# A nanobody against a gene transfer agent family protein

The target is a gene transfer agent family protein from unclassified Hyphomicrobiales.

Target sequence: MTGNIPLFESRTLRFDTAVIALLEETHDASICELASKMTSNNYSSRLVTDIITCALVGGGLSLNEASDLMAERIETADFRSLAALAARLVHPLLFRSTNCA

Starting nanobody, numbered sequentially along the chain: QVQLVETGGGLVQPGGSLRLSCAASGFTVSSRITGWARQVPGKGLEWVSYIKPRGRIRYQDSVKGRFTISRDNAKSTVYLQMNSLKPEDTAVYYCATQEQLTLLGVKFDSWGQGTQVTVSS

Predicted complex (target, then binder):
Amino acid sequence: MTGNIPLFESRTLRFDTAVIALLEETHDASICELASKMTSNNYSSRLVTDIITCALVGGGLSLNEASDLMAERIETADFRSLAALAARLVHPLLFRSTNCA
Amino acid sequence: QVQLVETGGGLVQPGGSLRLSCAASGFTVSSRITGWARQVPGKGLEWVSYIKPRGRIRYQDSVKGRFTISRDNAKSTVYLQMNSLKPEDTAVYYCATQEQLTLLGVKFDSWGQGTQVTVSS
């Protein structure tokens, strides 16, 4: 193994205000709470896949495109690699003064 | 298992009011997203309103300010107060529930039998 898996190497993964709001609505929790769950290994498969899907949307895909891509990747990807990616994506959000206390 | 029974539908004139009730059994009503969807003639099924487990409420834009959803956890009942009814509100109204929202929105997974609401002069 080469030491990483570029699961979405041709894609931009980012969050903006809209996709953060979507995550918060969908999971009925603040982005701070969701990020804390990811970084403390207290997560569900649903949370992992939704975080990555939203990052794909923030990076430019439509929600349907991101959902389809994520469904395809779930069939072949190691779930622990997906969880690690989701955790890395949300970790910086814990340290923004506007998102977390 | 999950059972939902609607009552309160009927015929009403434009501007009138109706109150729908949904008796829920087989689950704790506060543990699931529970609410209402409607089948409008000539259109697909659309969600109307729902309450999340923690109590947050959502309304479809076309009914905001006219419809009010509420939940009585002790009686395992969900209500839809429909005021200022319009002919376009004519539909079969279903009580429905779902464990969790998706990113694509509400996809209710359990349904009642439906109750007809007709708004007609």

All structures and changes in binding described here are computational predictions, and none is measured.

## R56N

The binder's R56, in CDR2, only grazes the target's D28. With asparagine in its place, the design ranks about the same. N56 forms a hydrogen bond to D28, apparently an even trade for a weak contact, and the starting design is kept.

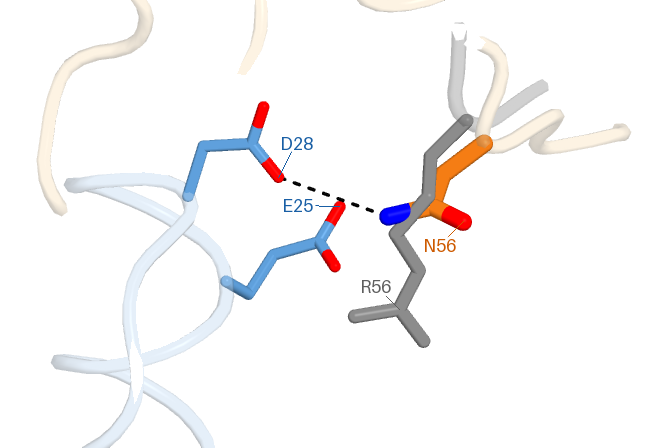
R56N beside the target's E25 and D28, with the old side chain in gray, the new one in orange and target residues in blue. Here and below, any dashes link polar atoms that lie close in one sampled model; the text goes by what most predictions agree on, which may be fewer bonds.

## L101F

L101, in the binder's CDR3, lies against the target's E25 and T26, and its backbone hydrogen-bonds to target R46. Phenylalanine here is predicted to destabilize the complex. The variant has no reliable binding position, so its contacts cannot be read, but a rigid ring may fit poorly where leucine sits.

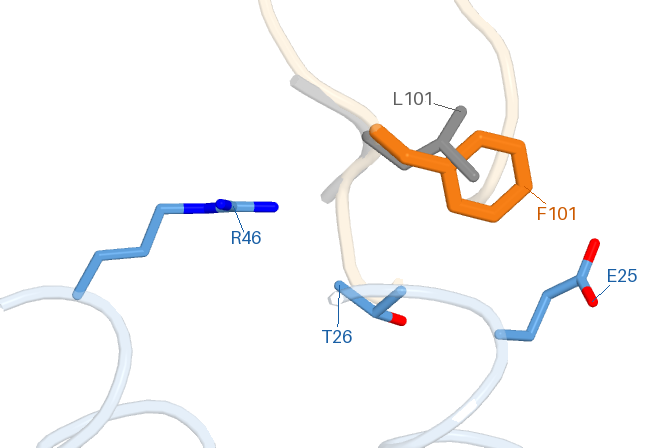
L101F with the target's E25, T26 and R46.

## I33V, K52T and Q98A

Of these three binder residues, only K52 in CDR2 steadily touches the target, forming salt bridges with E25 and D28 and a hydrogen bond to the E25 backbone. I33 is in CDR1 and Q98 in CDR3. The variant is expected to be a stronger binder and becomes the best design so far.

T52 rests against target D28 and hydrogen-bonds to it, while V33 and A98 make no lasting contact. The binder's R56 gains a salt bridge to D28, and L101 loses its contact with target E25. The shorter threonine may let CDR2 settle around D28, though the gain cannot be assigned to any one replacement.

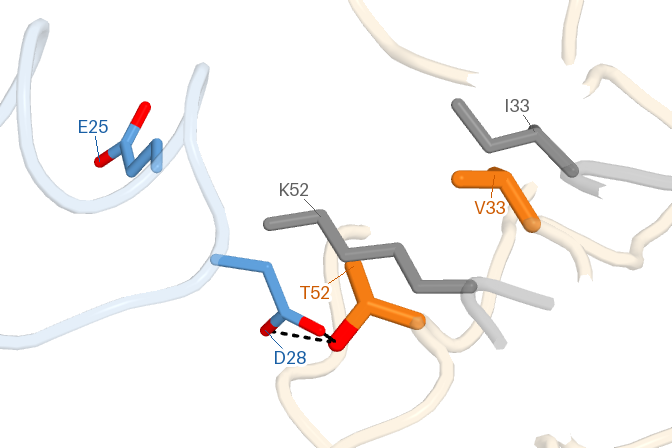
K52T and I33V with the target's E25 and D28.

## P53L, R54H and L101I

In CDR2, P53 brushes the target's D28, while R54 hydrogen-bonds to D28 through the backbone and forms a salt bridge with target E33. L101 contacts target T26 and R46. Replacing all three leaves the ranking essentially unchanged, and the variant is not carried forward.

I101 preserves leucine's contacts, and both L53 and H54 hydrogen-bond to D28. The binder's R56 also reaches target E24. These additions may offset the loss of two salt bridges, the one to E33 and the one between binder R58 and target E25.

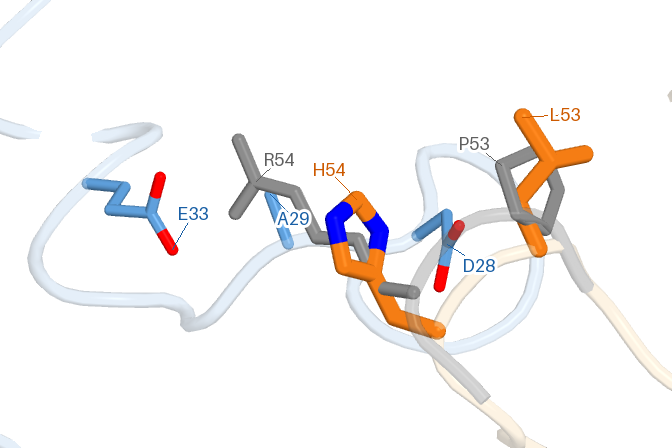
R54H and P53L with the target's D28, A29 and E33.

## P53S, R54Y and Q100L

This variant again changes the binder's P53 and R54, beside the target's D28 and E33, along with Q100, which lies against target R46 in the CDR3 part of the interface. It ranks far lower, and no convincing complex emerges. Tyrosine cannot supply the charge that pairs with E33, and leucine offers R46 no polar partner. Either change, or the loss of proline's rigidity, could contribute.

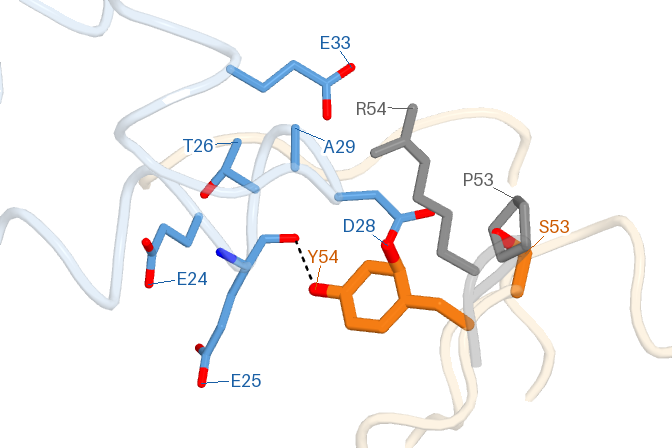
R54Y and P53S with target residues including E25, D28 and E33.

## P53D and L103S

P53 hardly meets the target, whereas the binder's L103, in CDR3, nestles among the helical target residues L22, T26, D50, T53, C54 and L63. The pair of replacements is predicted to destabilize the complex severely, leaving its arrangement uncertain. Small, polar serine probably leaves this pocket unfilled, and aspartate at binder position 53 may be repelled by the target's D28.

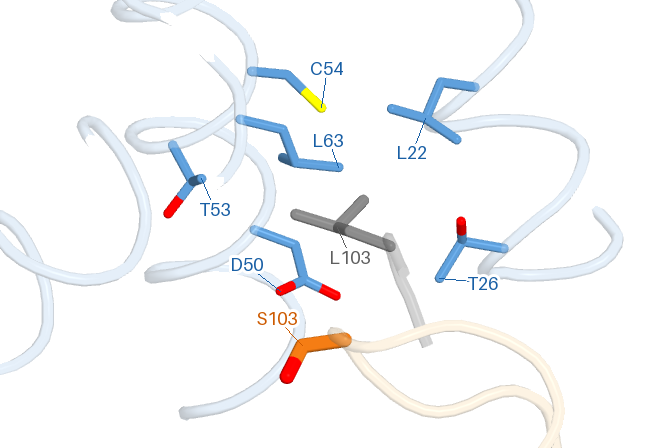
L103S, laid onto the earlier design's pose, among the target's L22, T26, D50, T53, C54 and L63.

## R56W and R58V

Both CDR2 arginines form salt bridges, R56 with the target's D28 and R58 with its E25. R56 also hydrogen-bonds to the backbone of target A29. The doubly replaced design is expected to be a weaker binder. W56 spreads over target E24, E25 and D28, and V58 still touches E25, but the polar bonds are gone. Nonpolar contact seems a poor substitute on such an acidic surface.

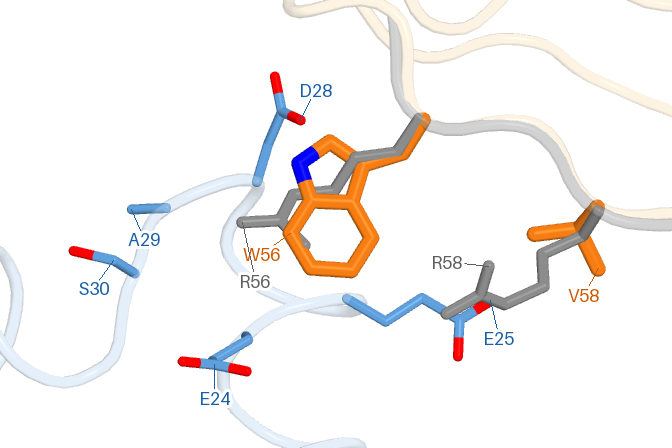
R56W and R58V with target residues including E24, E25 and D28.

## R54N, R56H and Q100D

The binder's R54 and R56 pair with the target's E33 and D28, respectively, and Q100 leans on target R46. This combination ranks much lower. N54 and H56 both hydrogen-bond to D28, and D100 gains a salt bridge to R46, but both arginine salt bridges disappear. A likely cost is the loss of two positive charges, and the addition of a negative one, opposite a largely acidic site.

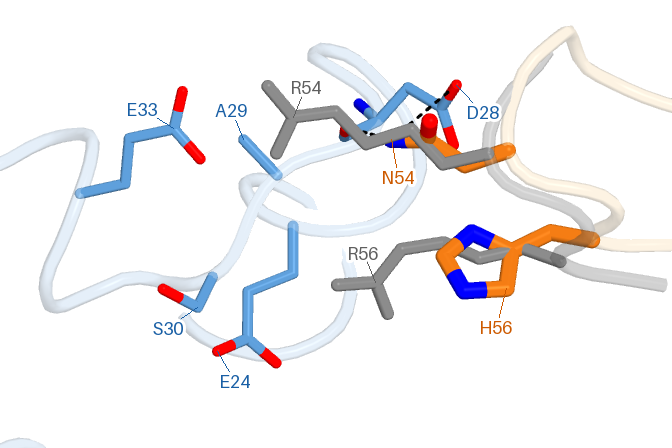
R54N and R56H with target residues including D28, A29 and E33.

## L101M, L103Y and L104V

Three CDR3 leucines change together: L101 by the target's T26, L103 in the pocket, and L104 against target L63. A large loss of stability is predicted, and the nanobody no longer docks in a dependable way. Tyrosine may be too large for the pocket, although the two accompanying replacements prevent a firm conclusion.

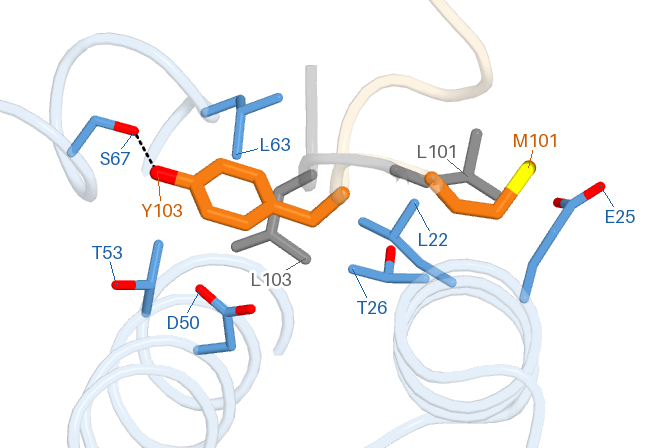
L103Y and L101M with target residues including L22, T26, T53 and L63.

## T52N and Q100E

The binder's T52 hydrogen-bonds to the target's D28, and Q100 sits against target R46. With both replaced, the design is expected to be a far weaker binder. The contacts do not explain this, since N52 keeps the hydrogen bond and E100 adds a salt bridge to R46. Both variants with an acid at position 100 fare badly despite that bridge, though neither tests the acid alone.

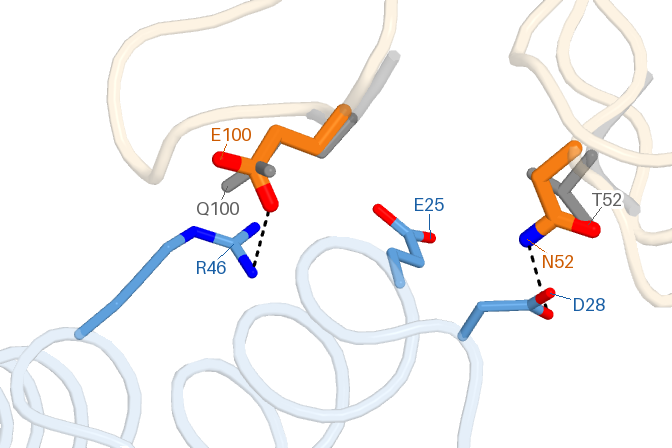
T52N and Q100E with the target's E25, D28 and R46.

## Q100I, T102L and L104I

In CDR3, Q100 contacts the target's R46, T102 skims its T26, and L104 touches its L63. The variant falls far down the ranking and yields no trustworthy structure. Two polar side chains become hydrophobic, and two new isoleucines branch close to the backbone. Together they may distort the loop that presents L103.

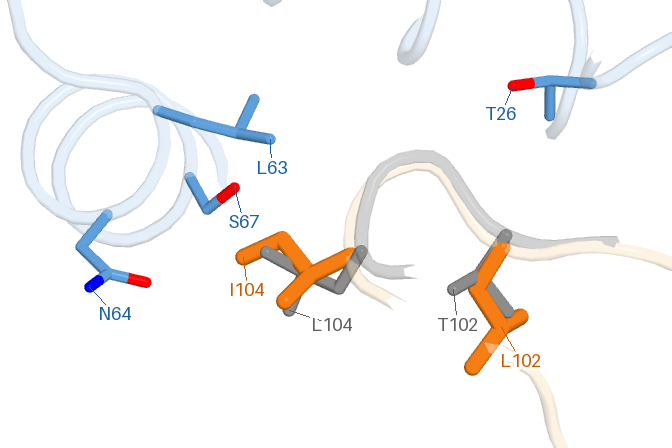
L104I and T102L with the target's T26, L63, N64 and S67.

## L101F and L103S

The binder's L101 and L103 both press on the target's T26, with L103 reaching into the pocket. These replacements are predicted to destabilize the complex greatly, and its geometry is unresolved. L101F is already unfavorable alone in the starting design, and serine probably compounds the problem by removing hydrophobic contact.

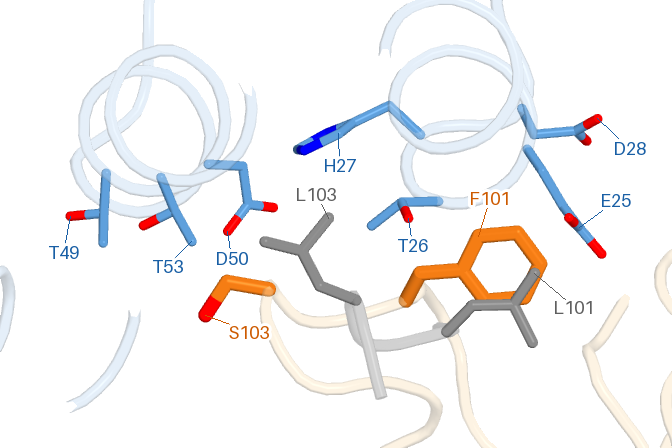
L103S and L101F with target residues including E25, T26, D50 and T53.

## R56N and R58K

The binder's R56 bonds to the target's D28 and A29, and R58 pairs with target E25. This variant ranks higher and takes over as the best design so far.

N56 retains a hydrogen bond to D28, and K58 preserves the salt bridge to E25. Unlike tryptophan and valine at these positions, both can still bond to the acids. That suggests why they are tolerated, but it does not explain an improvement. R56N alone makes no difference in the starting design, but its surroundings have since changed, so the credit stays with the pair.

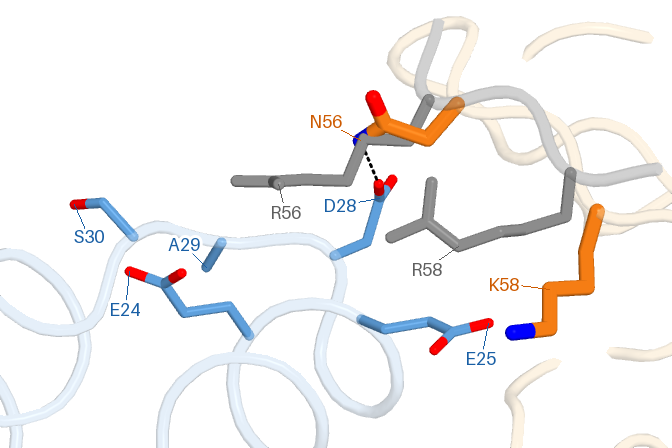
R56N and R58K with target residues including E25, D28 and A29.

## L103A

Here the only change is to the binder's L103, which fills the pocket lined by target L22, T26, D50, T53, C54 and L63. The alanine variant is expected to be a much weaker binder, and it finds no well-defined position on the target. Alanine is still nonpolar but lacks three of leucine's carbons, so filling this space appears to be essential.

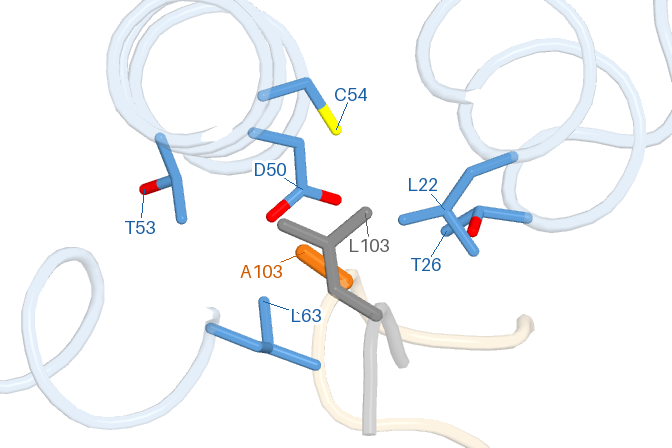
L103A among the target's L22, T26, D50, T53, C54 and L63.

## L101Y

In the best design so far, L101 touches the target's E25 and T26 and keeps its backbone bond to target R46. Tyrosine sends the design far lower in the ranking, with no credible docking. Phenylalanine also fares poorly here, while isoleucine is tolerated in one combination, suggesting that the site prefers a compact aliphatic side chain to a ring.

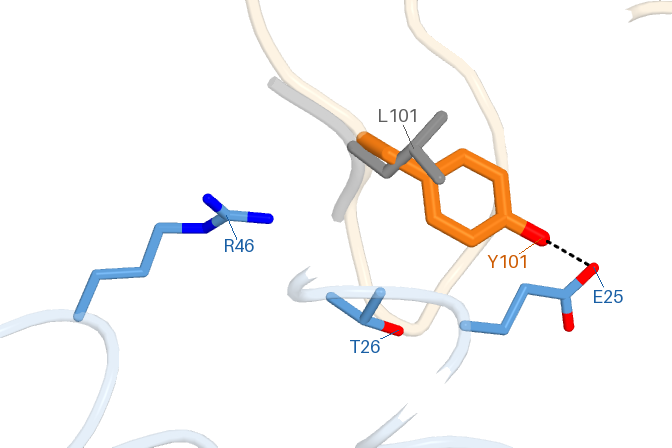
L101Y with the target's E25, T26 and R46.

## Y50M

The binder's Y50, in CDR2, hydrogen-bonds to the target's E25 in this design. Methionine is predicted to destabilize the complex. M50 has no hydroxyl group and makes no steady contact with the target. The lost bond is a plausible cause, although the ring may also support neighboring binder residues.

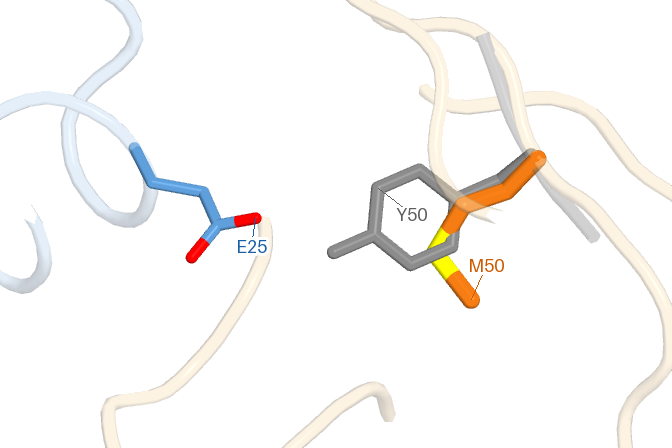
Y50M with the target's E25.

## L104Y

L104, next to the binder's pocket-filling leucine, touches only the target's L63. Tyrosine at this position is predicted to stabilize the complex, making this the best design so far.

Y104 keeps the contact with L63 and adds hydrogen bonds to target N64 and S67, on the same helix. The binder's T102 also gains a backbone hydrogen bond to target T26. Tyrosine probably suits this site because its ring covers a nonpolar residue while its hydroxyl reaches polar ones beyond.

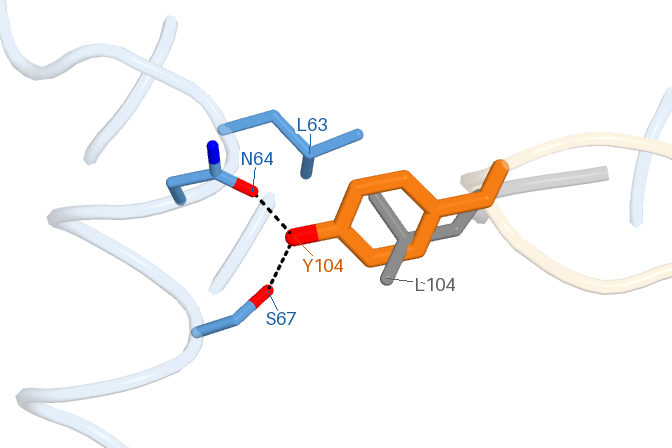
L104Y with the target's L63, N64 and S67.

## T52A and R54F

The binder's T52 and R54 both hydrogen-bond to the target's D28, and R54 also pairs with target E33. The variant ranks far lower and gives no reliable complex. Neither new side chain can hydrogen-bond or carry a charge, which probably leaves these two acids poorly matched.

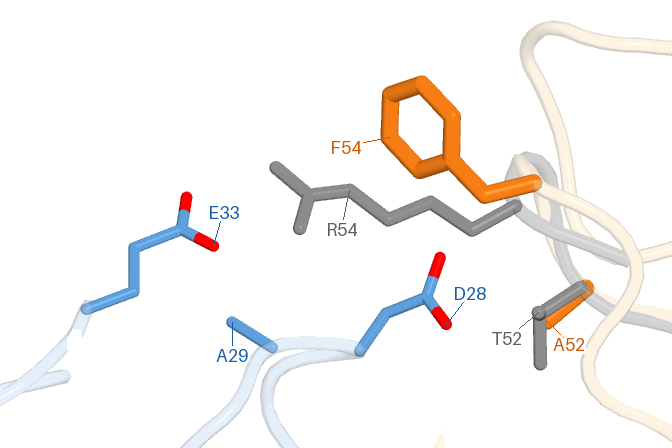
R54F and T52A, laid onto the earlier design's pose, with the target's D28, A29 and E33.

## Y50K, T52R and R54G

Y50 now has no steady contact with the target, while T52 and R54 hold target D28 and R54 reaches target E33. Replacing all three is expected to give a much weaker binder, whose placement is uncertain. Added positive charge is evidently not enough. Glycine removes the side chain that reaches E33, and the long arginine may crowd D28.

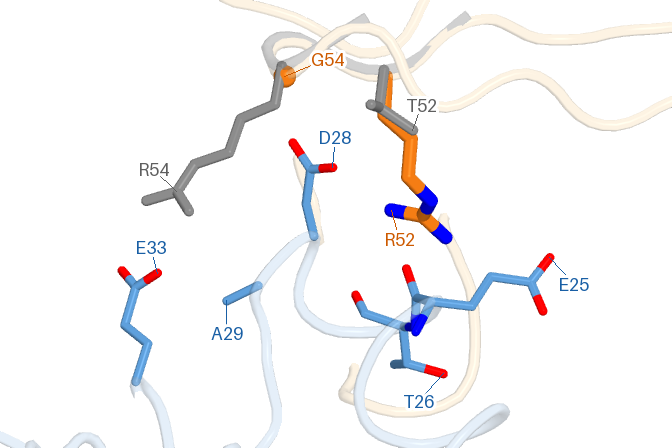
R54G and T52R, laid onto the earlier design's pose, with target residues including E25, D28 and E33.

## What this target wants from a binder

The best design overall carries I33V, K52T, Q98A, R56N, R58K and L104Y. It ranks far above the start, and its interface is predicted with confidence.

Final sequence: QVQLVETGGGLVQPGGSLRLSCAASGFTVSSRVTGWARQVPGKGLEWVSYITPRGNIKYQDSVKGRFTISRDNAKSTVYLQMNSLKPEDTAVYYCATAEQLTLYGVKFDSWGQGTQVTVSS

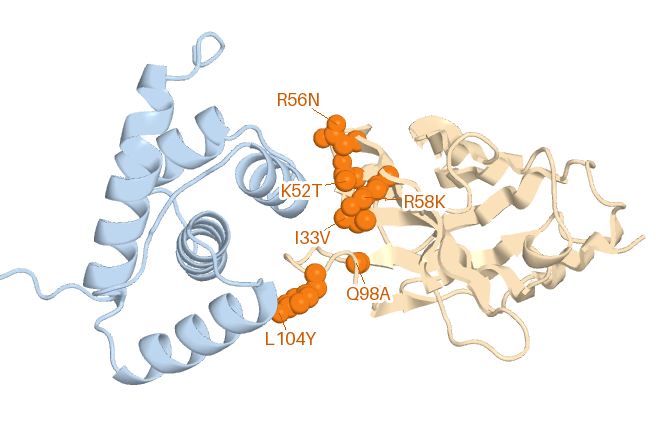
The whole final complex, with the target in pale blue, the binder in pale orange and the side chains that differ from the start as orange spheres.

In CDR3, the predictions favor leucine at position 103, filling the pocket formed by the target's L22, T26, D50, T53, C54 and L63. Beside it they favor an aliphatic residue at 101, against target T26, and tyrosine at 104, covering target L63 and bonding to N64 and S67. Neutral, polar glutamine remains the preferred residue at 100, facing target R46, although its alternatives appear only in combinations.

In CDR2, they favor hydrogen-bond donors and well-placed positive charges against the target's acids. The binder's T52, R54 and N56 gather around target D28, while R54 pairs with target E33 and K58 with target E25. Tyrosine is preferred to methionine at binder position 50, even though its contact comes and goes.

The predictions argue against shrinking L103, putting an aromatic ring at 101, or exchanging the polar CDR2 contacts for nonpolar ones. They also caution against judging a design by its salt bridges, since variants that gain one at position 100 rank far lower, and two of the three improvements give some up.